The target is a bacterial MarR family protein.

Target sequence: MREYRFDGNFLYYVRLLKRRYEDCLIAAAKRCNLTLPEADVLCFLRENPEFDTARDVAMYRDVSRAYVSKAVEALVARGYLEIRRDEGDRRFQHLSISERAAEPAEILHEAQHAFYRDVTENLADAEVAELLRLIGKCAKRLEQGRPHRVPAHTGGRKQGF

Starting binder: GEEEEERAVRSRLDPLFITLKRSSDTEERLRAIREIAEIIRRYSRSSNERVRAAAYSAYARMYMQAYDDDDDDDEEIAAAIRDALDSLASQ

Predicted complex (target, then binder):
């Protein structure tokens, strides 16, 4: 029987990928005079325009409200984000990337793409497709085993600051 | 070039995802799911790596909507998204 040591190598590789991605994004952010959190917010909103609230950003990037709130404030102050309040429900604020942020947003997008291309450079196209398929199967397995979700009235996992 | 083709695919996907997220018309949302799934199916095997990446990103975007708490009350839509994701993953 062969033994796999997932906790040592797997977690290291996950952290390495995350760190290298962040280093790449930090470098691009510096060229745009943005911090990493500000670049994160712009990248997320550009790639997911249907998820346009600060809550969405915090949830799907798995970051604190403080992380997102500070970045949004800075981006609004620079004219890179616009906030539209929901007239029917003032608790909801919708974010959109302004035209002034179009060039920074494109620079950040190209940096992300360059990172993905670099990390898969030694993989054949079939291997990249297989990697993504296998990750998807693991995610599907985790979702299938998940118990019924209990409605949360107090927010997500990182409630508070 | 490759970048232009990628942008064309994304410009087809973005309005569909906005419809899926925001439309109050169930039939309109179901049509968006079907169209997104067809785009993913077609372009996940593209020879253009940027286009393949856009298709894989679209799969992830559907997954995010399937498990979004804000849409829990629309079980018909959530089930349709999950069925589409299952179908795409099995190919």
């Amino acid at each position: 029987m062969r033994e796999y040591r997932f906790d040592g190598n797997f977690l290291y590789y996950v952290r390495l990928l995350k760190r290298r991605y962040e280093d790449c994004l930090i470098a691009a952010a510096k060229r745009c005079n943005l911090t990493l959190p500000e670049a994160d917010v712009l990248c997320f909103l550009r790639e997911n325009p249907e998820f346009d609230t600060a809550r969405d950003v915090a949830m799907y990037r798995d970051v604190s409200r403080a992380y997102v709130s500070k970045a949004v404030e800075a981006l609004v102050a620079r004219g890179y984000l616009e906030i539209r309040r929901d007239e029917g429900d003032r608790r909801f604020q919708h974010l959109s990337i302004s035209e002034r942020a179009a060039e920074p947003a494109e620079i950040l997008h190209e940096a992300q793409h360059a990172f993905y291309r670099d990390v898969t450079e030694n993989l054949a196209d079939a291997e990249v497709a297989e990697l993504l398929r296998l990750i998807g199967k693991c995610a599907k397995r985790l979702e299938q085993g998940r118990p019924h979700r209990v409605p949360a009235h107090t927010g997500g996992r990182k409630q508070g600051f | 070039g490759e970048e232009e083709e990628e942008r064309a695919v994304r410009s087809r996907l973005d309005p569909l995802f906005i419809t899926l997220k925001r439309s109050s018309d169930t039939e309109e949302r179901l049509r968006a799911i079907r169209e997104i799934a067809e785009i993913i199916r077609r372009y996940s095997r593209s020879s253009n790596e940027r286009v393949r990446a856009a298709a894989y990103s679209a799969y992830a975007r559907m997954y995010m909507q399937a498990y979004d708490d804000d849409d829990d009350d629309d079980e018909e839509i959530a089930a349709a998204i999950r069925d589409a994701l299952d179908s795409l993953a099995s190919q």

All structures and binding effects here are model predictions, and experiments might show something different.

Q: Binder E3 sits near the like-charged target E110. Binder R50 pairs with target E110 and touches H113 but lies near positive R117, while binder A89 has no lasting contact. Is E3->R + R50->Y + A89->L predicted to let the binder engage the target more strongly?

A: Yes, much more strongly, and this mutant becomes the reference, the design that edits build on. R3 forms salt bridges with target E106 and E110, despite nearby R46. Y50 hydrogen-bonds to target E110 and R117 and rests against H113, and L89 meets target R133, G136 and K137. Better charge matching and added packing probably help, though no single substitution can be credited.

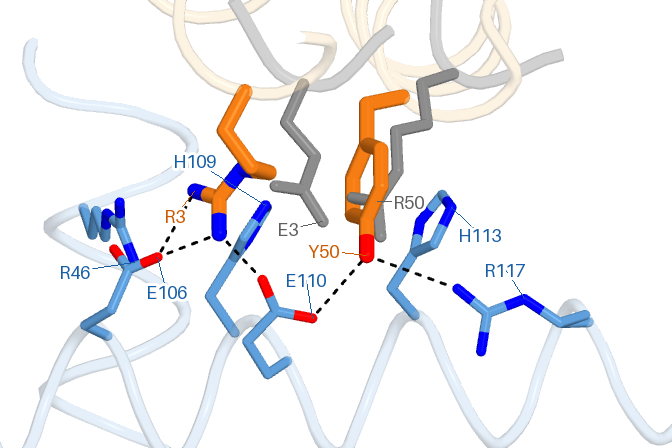
R50->Y and E3->R near target E106, E110, H113 and R117, with old side chains gray, new ones orange and target residues blue. Each close-up shows one of several predicted models, with close polar atoms joined by dashes; some don't hold up in repeat predictions, and the text doesn't count them.

Q: Binder R3 pairs with target glutamates, F17 lies against target E50, and L89 covers target G136. Relative to the reference, is R3->F + F17->E + L89->Q a tighter or a looser binder in the model?

A: Far looser, with no reliable bound arrangement. Lost salt bridges, an acid beside target E50 and poorer nonpolar packing could each contribute.

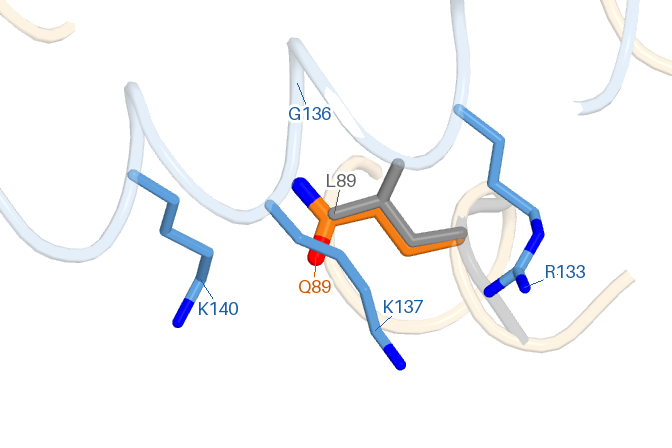
L89->Q, laid onto the earlier pose, beside target R133, G136, K137 and K140.

Q: Binder F17, in helix 1, leans on target E50. Does the modelled F17->Y mutant hold on more tightly?

A: Seemingly not; its grip loosens. Y17 still touches target E50, so that contact does not explain the loss. The site may disfavor an added polar group.

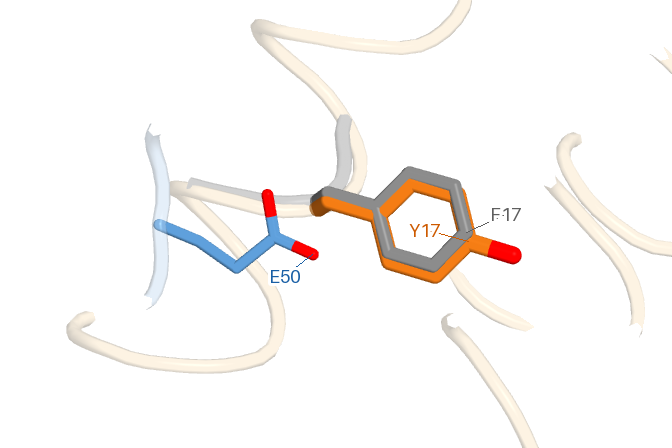
F17->Y beside target E50.

Q: Binder R29, in helix 2, touches target R157 despite their shared charge. Would R29->P be a step backward?

A: Yes, predicted binding worsens. P29 has no stable contact, and hydrogen bonds from binder R10 to target E47 and binder M64 to target Y60 disappear. Proline may disturb the helix enough to outweigh the relieved repulsion.

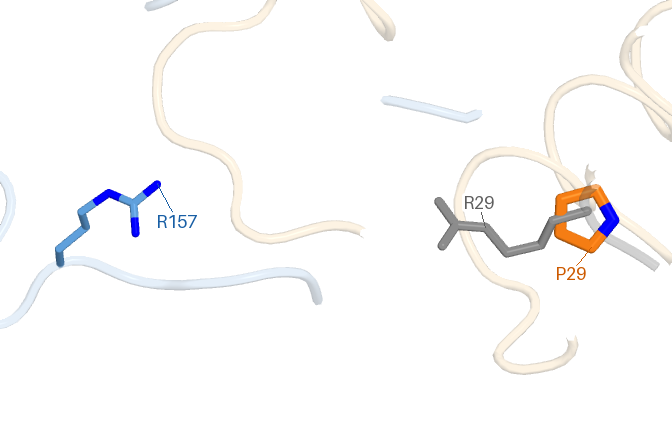
R29->P beside target R157.

Q: Binder Y50, in helix 3, contacts target E110, H113 and R117. Will Y50->A strengthen the predicted engagement?

A: No, it weakens it greatly, and no dependable pose emerges. Alanine lacks both ring and hydroxyl, which suggests that the tyrosine's packing and hydrogen bonding anchor this region.

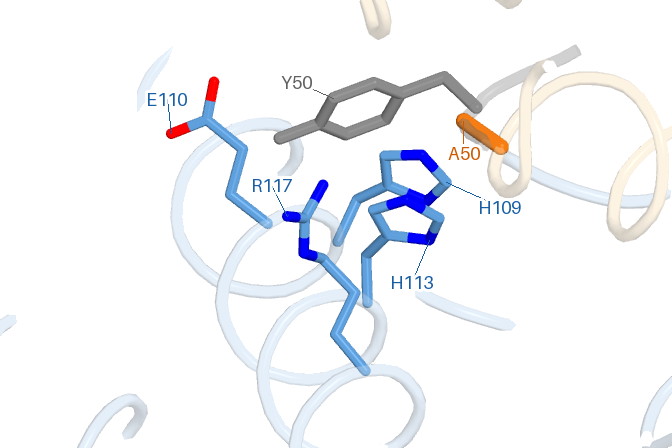
Y50->A near target H109, E110, H113 and R117.

Q: Binder Y67, farther along helix 3, rests on target E143. Is Y67->H predicted to be tighter or looser than the reference?

A: Tighter, and it is carried forward. H67 keeps the contact with target E143. A smaller polar ring may fit these charged surroundings better, but the contacts offer no clear explanation.

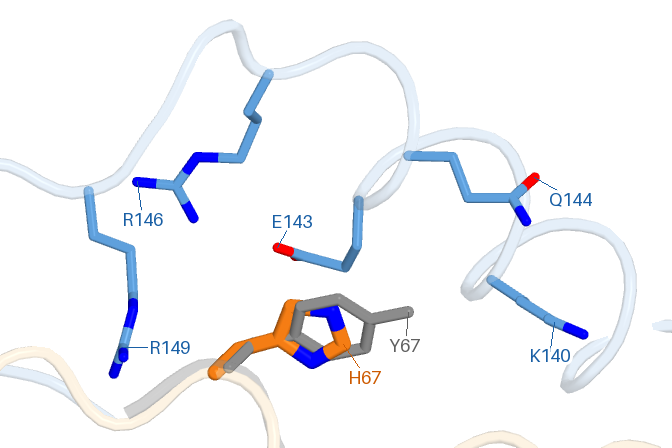
Y67->H near target K140, E143, R146 and R149.

Q: Binder R22, in helix 1, pairs with target D52 and hydrogen-bonds to the backbone of target E50. Does R22->K hold the target more tightly in the model?

A: Seemingly not; its grip slackens. K22 keeps the salt bridge but loses the hydrogen bond. Arginine's branched end can probably serve both partners where lysine's single amine cannot.

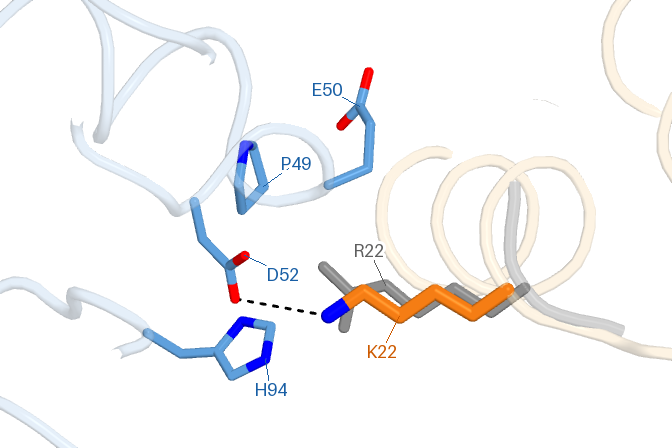
R22->K near target P49, E50, D52 and H94.

Q: Binder I18, also in helix 1, presses against target E50. Would I18->Y set the binder back?

A: Yes, computed binding worsens. Y18 only grazes target E50 and binder D14 loses target P49, although contacts with target E47 and N48 appear elsewhere. The larger ring may fit this loop poorly.

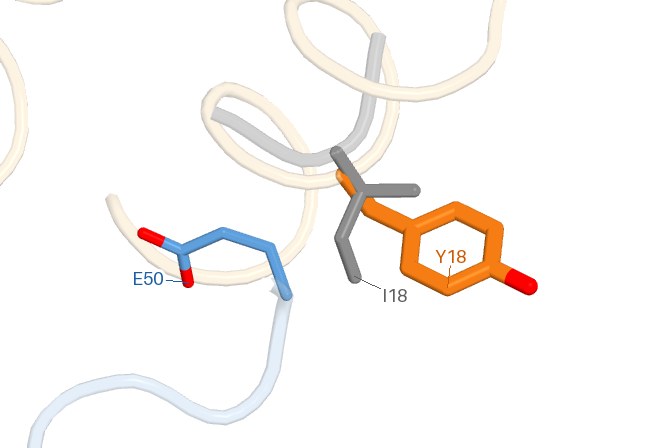
I18->Y beside target E50.

Q: Binder D70, in helix 3, forms a salt bridge with target R55 but sits near acidic D56. Is D70->E expected to make the binder engage more strongly?

A: Yes, more strongly, and this mutant is the new reference. The binder shifts: E70 lies against target H148, binder H67 touches and hydrogen-bonds to target Y60, and binder Q65 meets target F51. The longer side chain may allow a better seating, with its charge away from target D56.

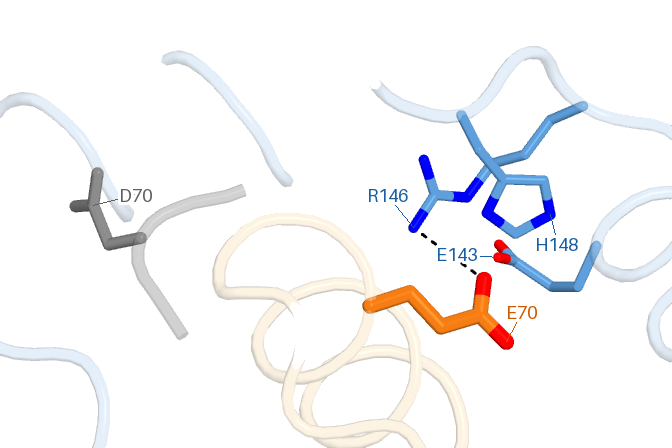
D70->E, with the old binder laid onto the new pose, near target E143, R146 and H148.

Q: Binder Y63, in helix 3, lies across target G136, A139 and K140 and hydrogen-bonds to the G136 backbone. Is Y63->M tighter or looser in the model?

A: Neither; predicted affinity roughly matches the reference, which keeps Y63. M63 still touches target A139 and K140, and binder H67 trades its hydrogen bond to target Y60 for one to E143. Packing at position 63 seems sufficient without the hydroxyl.

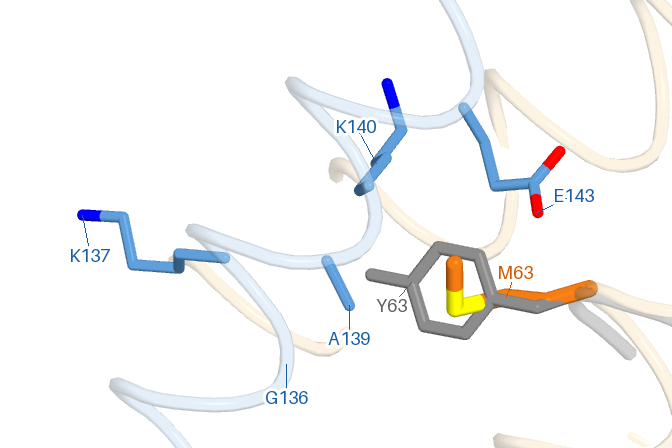
Y63->M near target G136, A139, K140 and E143.

Q: Binder F17 still sets its ring against target E50. Does F17->N give a firmer predicted hold?

A: Seemingly not; the grip loosens sharply. N17 hardly reaches target E50 and the pose moves. Helix 1 gains salt bridges, but binder Y56 loses target L132 and binder Y63 loses target K140. Taken with the tyrosine mutant, this suggests that position 17 needs nonpolar bulk.

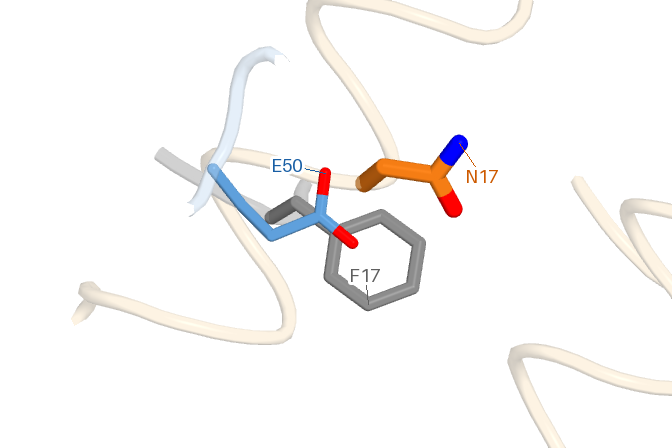
F17->N beside target E50.

Q: Binder Y56, in helix 3, sits against target L132. Would Y56->F be a step backward?

A: No, the prediction is more like standing still, and Y56 stays. F56 also touches target L132, so the ring probably matters more than the hydroxyl.

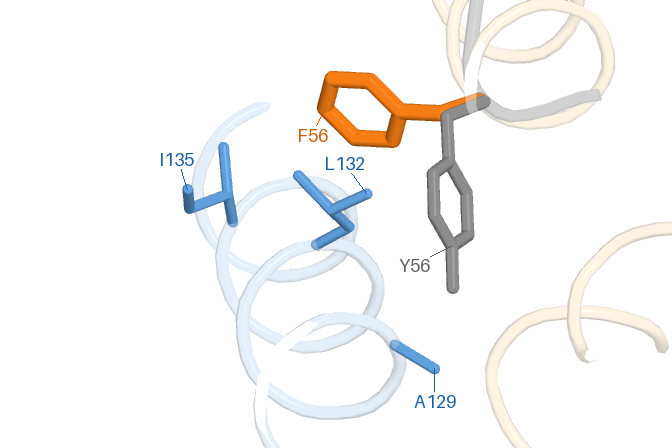
Y56->F near target A129, L132 and I135.

Q: Binder R42, in helix 2, makes no persistent contact with the target. Will R42->E let the modelled binder engage more strongly?

A: No, about as strongly, and the reference is unchanged. E42 also lies outside the interface, which likely explains why reversing the charge matters little.

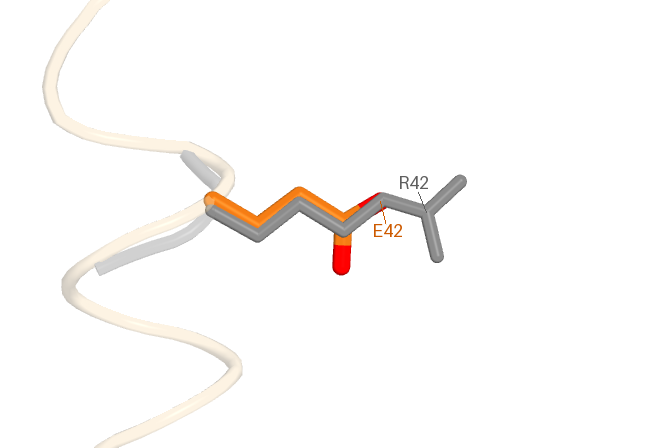
R42->E, with no target residue close enough to draw.

Q: Binder R3 pairs with target E106 and E110, A53 brushes target H113, and E70 touches target H148. Is R3->K + A53->P + E70->D predicted to be tighter or looser?

A: Looser. In a shifted pose, K3 pairs only with target E110, P53 meets target Y116, D70 returns to target R55, and binder H67 leaves target Y60. The lost salt bridge, a proline within helix 3 and the undoing of D70->E are all plausible causes.

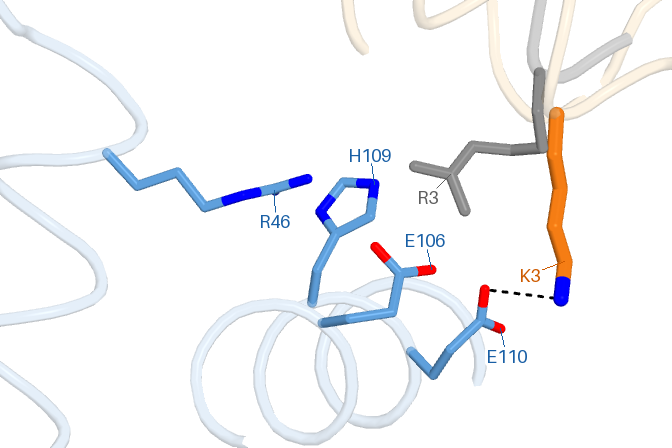
R3->K near target R46, E106, H109 and E110.

Q: Binder E49, in helix 3, forms a salt bridge with target R117. Does the E49->S mutant hold on more tightly in the model?

A: Seemingly not; its grip stays similar, and E49 is retained. S49 hydrogen-bonds to target H113 instead, perhaps offsetting the lost pair.

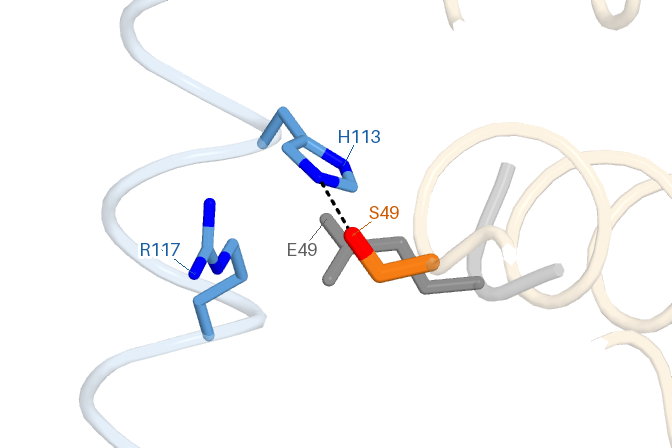
E49->S near target H113 and R117.

Q: Binder E49 pairs with target R117, M64 nestles against target F51 and Y60, and D86 pairs with target K140. Would E49->R + M64->F + D86->E be a step backward?

A: Yes, predicted binding worsens greatly. R49 now presses against the like-charged target R117, while F64 and E86 keep their partners. Repulsion is a likely cause, though crowding by the rigid F64 ring or an effect of E86 cannot be excluded.

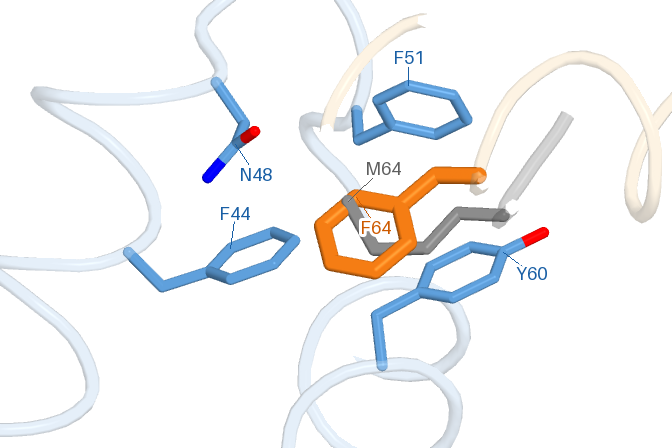
M64->F near target F44, N48, F51 and Y60.

The best design overall carries E3->R + R50->Y + Y67->H + D70->E + A89->L. It is predicted to bind far better than the start, with a confidently modelled interface.

Final binder: GEREEERAVRSRLDPLFITLKRSSDTEERLRAIREIAEIIRRYSRSSNEYVRAAAYSAYARMYMQAHDDEDDDDEEIAAAIRDALDSLLSQ

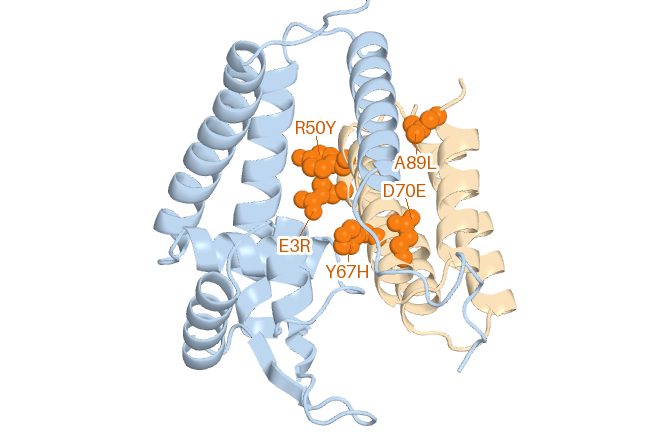
The final complex, with the target pale blue, the binder pale orange and side chains that differ from the start as orange spheres.

Against the target loop around E50 and D52, the predictions favor a nonpolar ring at binder position 17, isoleucine over tyrosine at 18, and arginine over lysine at 22. Against the target helix bearing E106, E110 and H113, they favor tyrosine at binder position 50. Binder R3 complements those glutamates and binder L89 covers target G136 and K137, although neither is tested alone. Near target Y60 and H148, the preferred binder residues are histidine at 67 and glutamate at 70.

Binder positions 56 and 63 tolerate losing their hydroxyls when a sizeable nonpolar side chain remains, and 49 accepts glutamate or serine. The predictions argue against polar groups at binder position 17, cutting Y50 down to alanine, placing proline in a helix and, less certainly, setting a positive charge opposite target R117.